Mutating a minibinder against a pyridoxamine 5'-phosphate oxidase domain protein

The binder covered a surface of strands, helices and loops where hydrophobic side chains lay beside charged ones. That surface belonged to a pyridoxamine 5'-phosphate oxidase N-terminal domain-containing protein from Chloroflexota, and the binder was a helical design of 75 residues. All structures and binding outcomes here were predicted by computer, not measured.

Target sequence: MTKMTKMNEIQFNEYLSLPNIAHFITNNETGYPHSVPVWYEFVDGCFYVFAPANSAKVRNLKHNPKLTLSIASEDQPYRYVTVSGNAEFINGDYQDKLVSIASRYEGVPGGEEIVAEFQAQSEIVLIALKPSNRLVTFSSKD

Starting binder: SKSELEKQQEELSKTFKKELREILSDLKSGKSSAKESKAKLDHLKKMIIFNFDGDDEQQEDISELMDQIEEAINQ

In silico complex, binder last:
């Protein structure tokens, strides 16, 4: 029987080093949550996501900053991380962070290229989420 | 009346679906190879992830077209 257990710190950091898709869950006015896939990076105790400044993600967070990220593995061993908290918009020069996030999924030259392509289409904002007491992790055992 | 963001997402949905249908059609007709179609699909997935904030129905429509392309690539 497969046993599901909470991740230790090593398992947690190893899992979050993988370029899995995160589901970006916000509140809207319809009564149902709004959920879309995003790229993310976890570094220095914080989750980072970028998005177009003129997007539903950003509009929803400006009205209600509560954000949940859900990151589940597609393959065995089954693992997931769910984190909730109040999102913050990062100010200043964050170009290196945009490239770092994208490079996790596209590699180094690919990350630079795709961020440039996105920036040609729209202004990009950087969103940060620090884990609160609402962090859930588990991993299946063989 | 729909907000400007809702109008934007409807137009993005139509555009992405049209592009996905073109990839599928070109693949099935032999105008594009499986390798060419996969490259086009991979790039379009990145554009969708960045730009698209559609509702559940719009997301399902796009996901279904992506699945059809992946299935056809593997034939």
């Amino acid at each position: 029987m497969t046993k599901m257990t909470k991740m230790n710190e090593i398992q947690f950091n190893e899992y979050l080093s993988l370029p899995n898709i995160a589901h970006f869950i916000t509140n809207n006015e319809t009564g149902y949550p709004h959920s879309v896939p995003v790229w993310y990076e976890f570094v220095d105790g914080c989750f980072y996501v970028f998005a177009p400044a003129n997007s539903a993600k950003v509009r929803n967070l400006k009205h209600n900053p509560k954000l949940t990220l859900s990151i589940a593995s597609e393959d065995q061993p089954y693992r997931y991380v769910t984190v909730s908290g109040n999102a913050e918009f990062i100010n200043g020069d964050y170009q290196d962070k945009l490239v770092s996030i994208a490079s996790r999924y596209e590699g180094v030259p690919g990350g630079e290229e795709i961020v440039a392509e996105f920036q040609a289409q729209s202004e990009i904002v950087l969103i940060a989420l620090k884990p609160s007491n609402r962090l859930v992790t588990f991993s299946s055992k063989d | 009346s729909k907000s400007e963001l809702e109008k934007q997402q409807e137009e993005l949905s139509k555009t992405f679906k049209k592009e996905l249908r073109e990839i599928l059609s070109d693949l099935k007709s032999g105008k594009s190879s499986a390798k060419e179609s996969k490259a086009k699909l991979d790039h379009l997935k990145k554009m969708i992830i960045f730009n698209f904030d559609g509702d559940d129905e719009q997301q399902e429509d796009i996901s279904e077209l992506m699945d059809q392309i992946e299935e056809a690539i593997n034939q």

Each step mutated the working design, the best so far, and was compared with it. Mutations always refer to the binder, and target residues are identified as such.

Step 1. Gln8 to Asn was paired with Asp53 to Gln. Gln8, in helix 1, grazed target Asn54. Asp53, in a loop, hydrogen-bonded through its backbone to target His34, bonded to the backbone of target Ala56 and Lys57, and formed a salt bridge with that lysine. The variant was expected to be a much weaker binder and was dropped. It had no reliable pose, possibly because neutral glutamine cannot make the salt bridge.

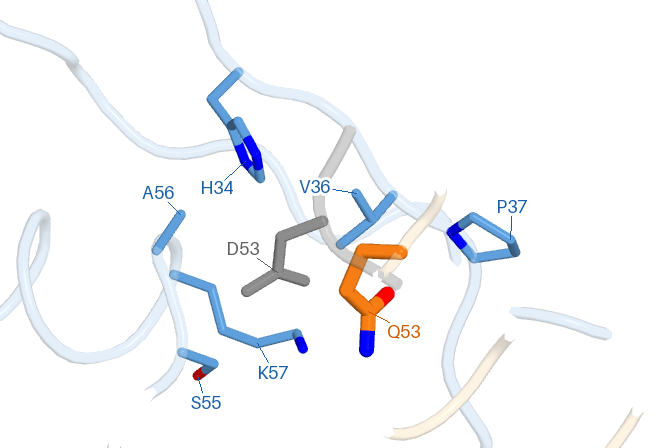
Asp53 to Gln near target His34, Ala56 and Lys57, with the old side chain gray, the new one orange and target residues blue. These views use one predicted model apiece and draw its polar contacts as dashes; a bond that most other predictions lack is treated as absent in the text.

Step 2. Phe50 to Leu and Asn51 to Phe altered helix 2. Binder Phe50 nestled among target Phe50, Ala51, Pro52, Phe118 and Ile124, while Asn51 hydrogen-bonded to target Gln121. By the model, this variant was far less likely to bind, and it was discarded. Its placement was uncertain. Leucine may underfill the hydrophobic pocket, and a phenylalanine side chain cannot replace asparagine's hydrogen bond.

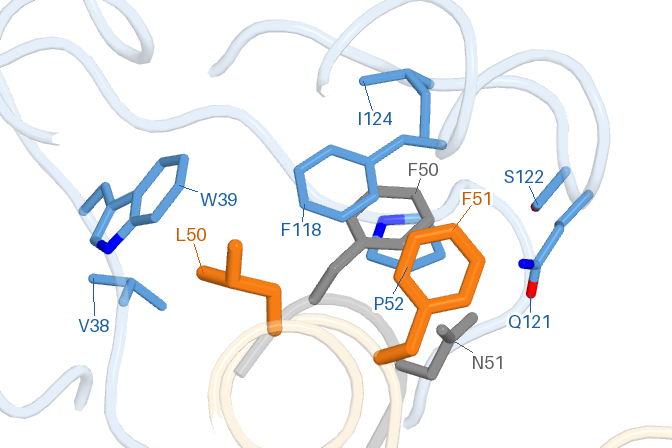
Phe50 to Leu and Asn51 to Phe beside target Pro52, Phe118, Gln121 and Ile124.

Step 3. Ile49 to Val shortened a helix 2 side chain resting on target Val38 and Trp39, and Phe50 to Tyr added a hydroxyl to the ring in the pocket. The pair was computed to be very unfavorable and was rejected. No trustworthy complex emerged. Burying a hydroxyl among nonpolar groups could be costly, as could valine's shorter reach.

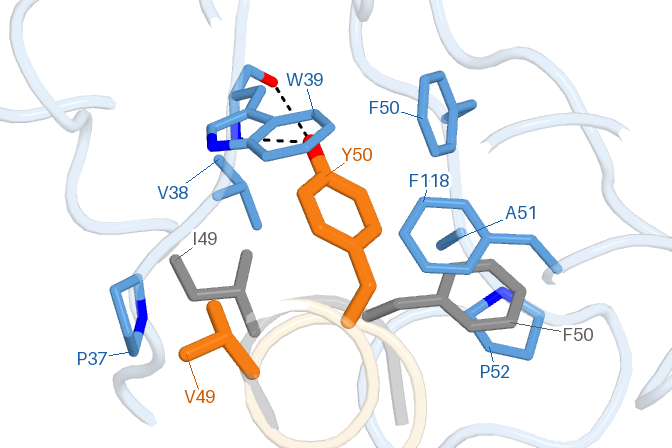
Ile49 to Val and Phe50 to Tyr with target Val38, Trp39, Pro52 and Phe118.

Step 4. Leu5 to Asn came with Met47 to Phe. Leu5, in helix 1, lay against target Asn54, Ser55 and Arg59, and Met47, in helix 2, against target Ile114, Glu117 and Phe118. These mutations were predicted to be very harmful and were not kept. Asn5 touched only target Arg59, with a hydrogen bond, while Phe47 retained methionine's partners and added target Gln121. Reduced coverage at position 5 may have mattered, but the contacts hardly explain so large a decline.

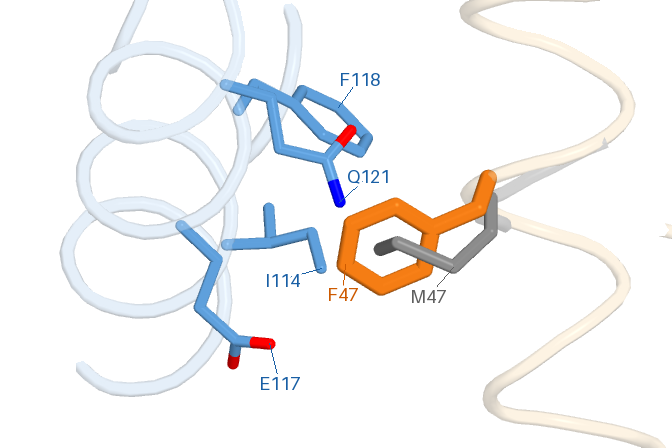
Met47 to Phe against target Ile114, Glu117, Phe118 and Gln121.

Step 5. Lys46 to Met accompanied Phe50 to Tyr at the pocket. Lys46, in helix 2, touched target Trp39 and Ile114 and formed a salt bridge with target Glu106. A far weaker binder was expected, so the working design stood. No dependable pose was found. Methionine offers the glutamate no polar partner, though the recurrence of Tyr50 also cast suspicion on the hydroxyl.

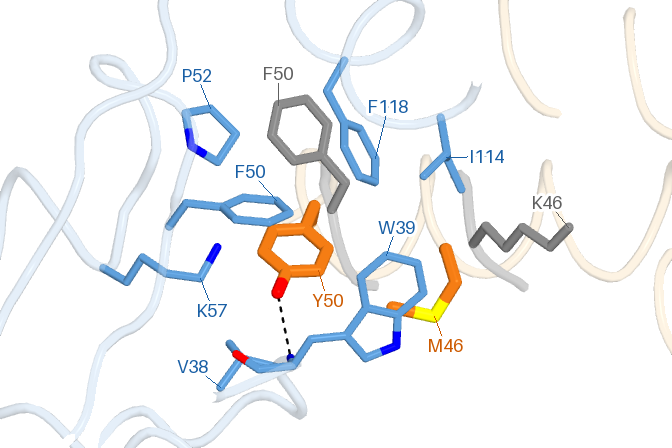
Lys46 to Met and Phe50 to Tyr near target Trp39, Pro52, Ile114 and Phe118.

Step 6. Leu5 to Phe and Gln8 to Ala changed the helix 1 residues facing target Asn54, Ser55 and Arg59. The model made binding much less likely, and both were dropped. Phe5 met target Ala56 and Arg59, while Ala8 made no lasting contact. Elsewhere, Met47 left target Ile114, and Asp53 lost its hydrogen bonds to target His34 and the Lys57 backbone. The bulkier ring may have shifted the whole binder.

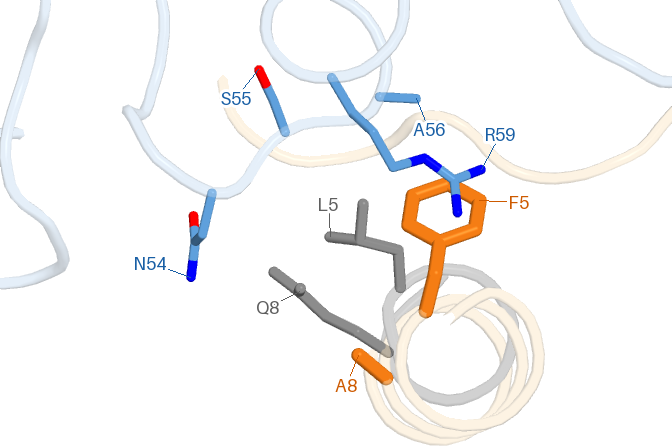
Leu5 to Phe and Gln8 to Ala beside target Asn54, Ser55, Ala56 and Arg59.

Step 7. Phe50 to Asn replaced the pocket ring, and Gln59 to Asn shortened a helix 3 residue that hydrogen-bonded to the backbone of target Ser35. Computed to be strongly unfavorable, the pair was set aside. The binder could not be placed with confidence, plausibly because a small polar amide suits a hydrophobic pocket poorly.

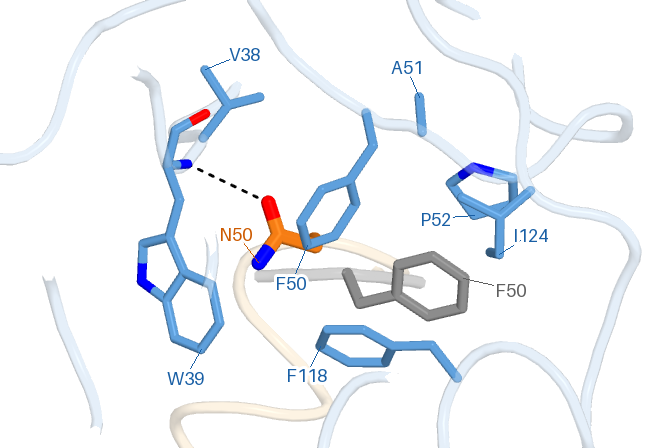
Phe50 to Asn among target Phe50, Ala51, Pro52, Phe118 and Ile124.

Step 8. Leu5 to Tyr, beside target Asn54, Ser55 and Arg59, was combined with Asp53 to Asn, at the salt bridge to target Lys57. The prediction was of great harm, and neither was retained. Tyr5 kept leucine's partners. Asn53 still bonded to target His34 and Ala56 but lost Lys57 entirely. Binder Lys46, Met47 and Gln59 also let go of target Trp39, Ile114 and Ser35, respectively. Since asparagine has nearly aspartate's shape, the missing charge was a likely contributor.

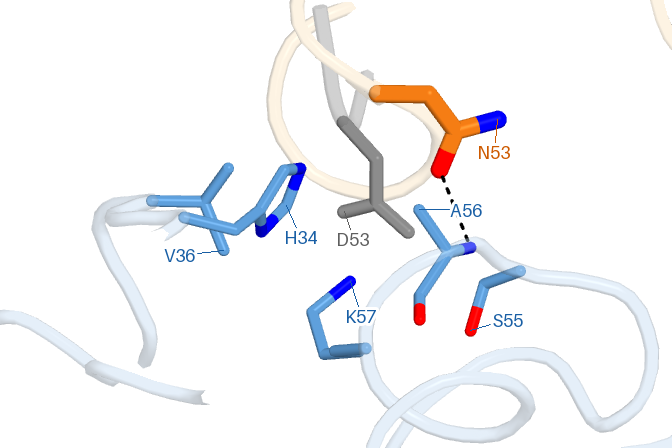
Asp53 to Asn near target His34, Ala56 and Lys57.

Step 9. Met47 to Arg was tried with Gly54 to Tyr. Met47 covered target Ile114, Glu117 and Phe118, and Gly54, in the loop, brushed target His34 and Val36. This variant was expected to bind far more weakly and was abandoned. Its pose was unreliable. Arginine may have brought charge too close to hydrophobic side chains, or the loop may have needed glycine's flexibility.

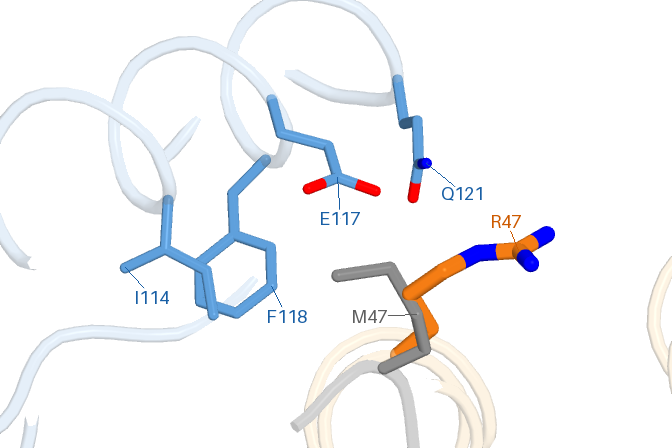
Met47 to Arg facing target Ile114, Glu117, Phe118 and Gln121.

Step 10. His43 to Asp changed a helix 2 residue hydrogen-bonded to target Glu117, and Asp53 to Ala trimmed the partner of target Lys57. Binding became far less likely by the model, so both were discarded. No convincing arrangement appeared. Asp43 could repel the glutamate, and alanine cannot pair with the lysine.

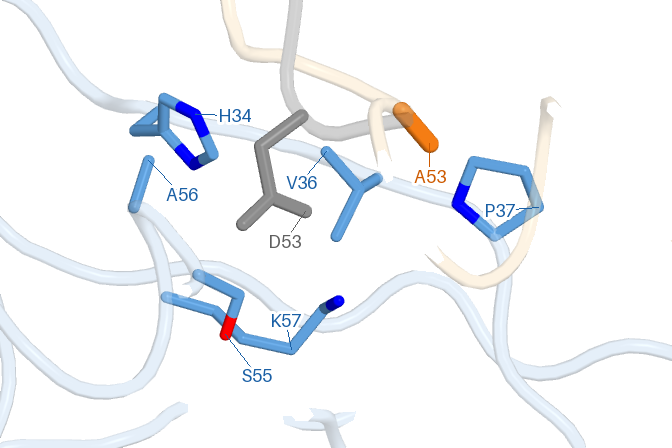
Asp53 to Ala beside target His34, Ala56 and Lys57.

Step 11. Leu5 to Tyr, at target Asn54, Ser55 and Arg59, was joined by His43 to Arg, at target Glu117. The combination was computed to be highly unfavorable and was rejected. Tyr5 added a hydrogen bond to the backbone of target Ala56, and Arg43 formed a salt bridge with target Glu117. However, Asp53 lost its close packing with target Lys57 and its bond to that residue's backbone. The local gains may have come at the loop's expense.

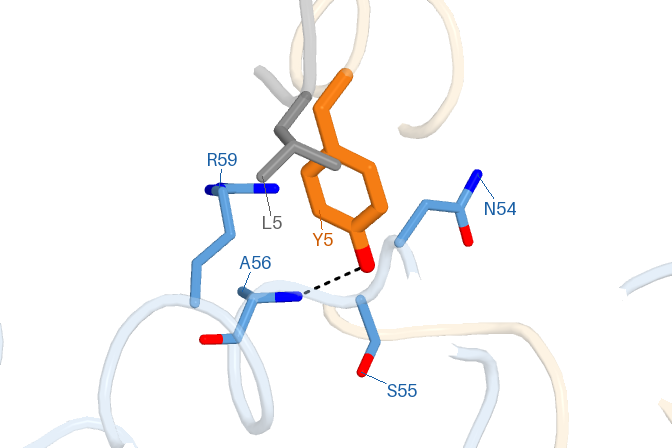
Leu5 to Tyr with target Asn54, Ser55, Ala56 and Arg59.

Step 12. Ile49 to Thr altered the contact with target Val38 and Trp39, and Asp53 to Pro the bonds to target His34, Ala56 and Lys57. Together they were predicted to be severely harmful and were not adopted. The model settled on no credible pose. Threonine offers less hydrophobic surface, while proline removes the charge and constrains the backbone, and either could be responsible.

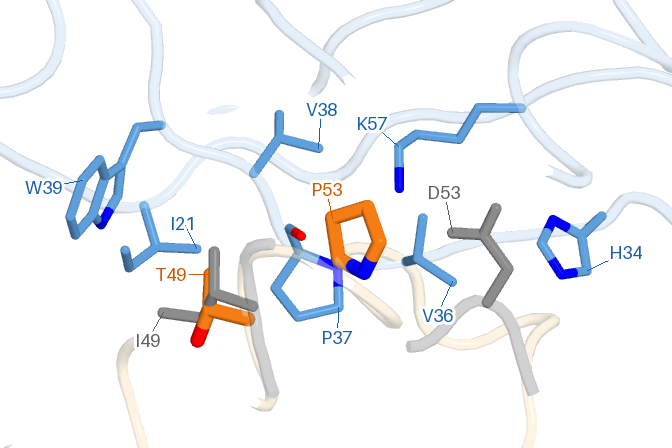
Ile49 to Thr and Asp53 to Pro, overlaid on the working design's pose, near target His34, Val38, Trp39 and Lys57.

Step 13. Gln8 to Glu, at the fringe near target Asn54, came with Asp53 to Leu, opposite target Lys57. The expected result was a much weaker binder, and the working design stayed. The complex was poorly defined. Leucine is close to aspartate in size, but its side chain can make none of the same polar bonds.

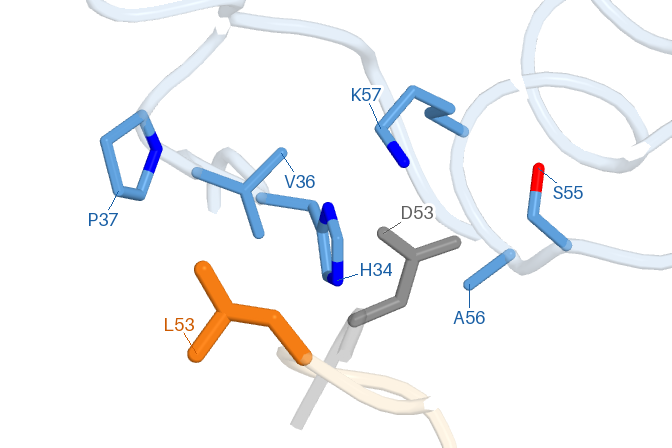
Asp53 to Leu near target His34, Ala56 and Lys57.

Step 14. Asp53 to Phe and Gln59 to Arg replaced the partners of target Lys57 and Ser35, respectively. The model judged this variant far less likely to bind, and it was dropped. It lacked a reliable pose. Removing an acid while adding a base probably suited the lysine's surroundings poorly.

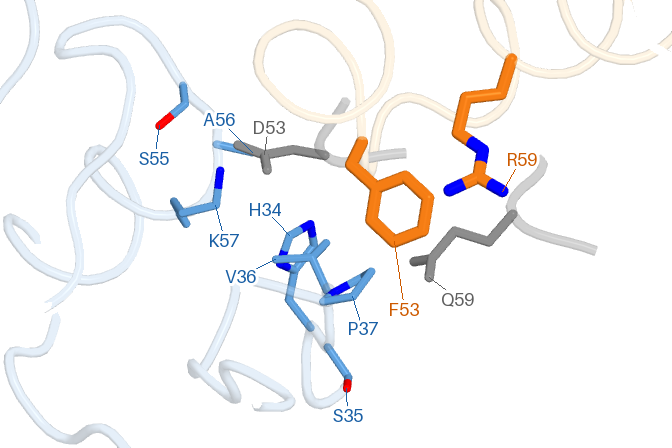
Asp53 to Phe and Gln59 to Arg with target His34, Ser35, Ala56 and Lys57.

Step 15. Asp42 to His and Lys46 to Asn both lay in helix 2. Asp42 had no persistent target contact, whereas Lys46 touched target Trp39 and Ile114 and was salt-bridged to target Glu106. The pair was predicted to be helpful and became part of the working design. His42 and Asn46 both hydrogen-bonded to target Glu106, and Asn46 stayed against target Trp39. These bonds, with the removal of an acid near the glutamate, may have outweighed the lost salt bridge, though neither mutation was tested alone.

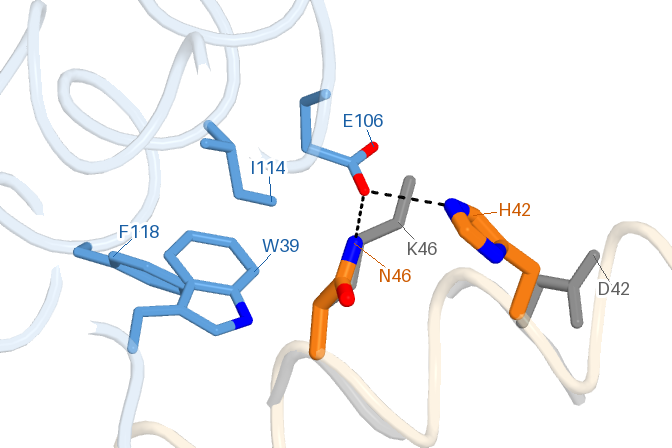
Asp42 to His and Lys46 to Asn beside target Trp39, Glu106 and Ile114.

Step 16. Ile49 to Leu and Asp53 to Glu were made on top of His42 and Asn46. Ile49 rested on target Val38 and Trp39, and Asp53 engaged target His34, Ala56 and Lys57. The variant was expected to be a stronger binder, and both mutations were kept. Leu49 lay against target Pro37 and Trp39. Glu53 gave up target His34 and reached Val36 and Ser55, while preserving the salt bridge and the bonds to the Ala56 and Lys57 backbone. Binder Gln59 lost its bond to target Ser35. Glutamate, alone among the replacements at position 53, kept the negative charge, which probably explains why it was tolerated. The gain could have come from either mutation.

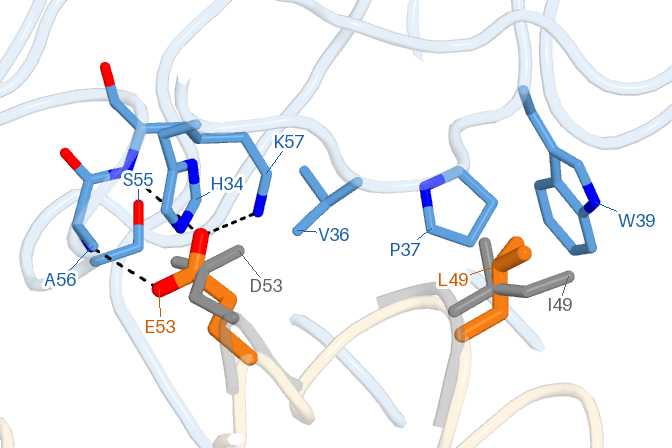
Ile49 to Leu and Asp53 to Glu near target Val36, Pro37, Trp39, Ala56 and Lys57.

The best design carried His42, Asn46, Leu49 and Glu53. It had a confidently modelled interface and was expected to be a much stronger binder than the starting design.

Final binder: SKSELEKQQEELSKTFKKELREILSDLKSGKSSAKESKAKLHHLKNMILFNFEGDDEQQEDISELMDQIEEAINQ

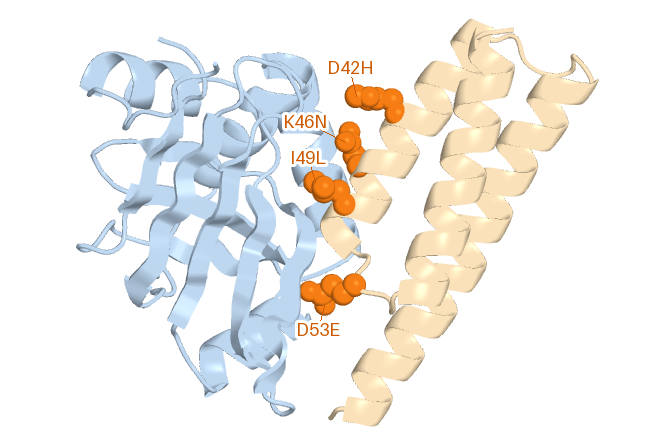
The final complex, with the target pale blue, the binder pale orange and side chains that differ from the start as orange spheres.

For this target, the predictions favor an acid at binder position 53, facing target Lys57 and the neighboring backbone, and phenylalanine at position 50, in the pocket lined by target Phe50, Pro52, Phe118 and Ile124. They also favor leucine at 49 against target Pro37 and Trp39, and hydrogen-bond donors at 42 and 46 toward target Glu106. Around this core, Leu5 covered target Asn54, Ser55 and Arg59, Met47 covered target Ile114 and Phe118, and His43 and Asn51 bonded to target Glu117 and Gln121, respectively.

The predictions argue against uncharged residues at 53, smaller or more polar ones at 50, and aromatic rings at 5, where added bulk coincided with lost contacts elsewhere. Because every step paired mutations, these preferences are inferences, firmest at positions 50 and 53, where the pattern held across different partner mutations.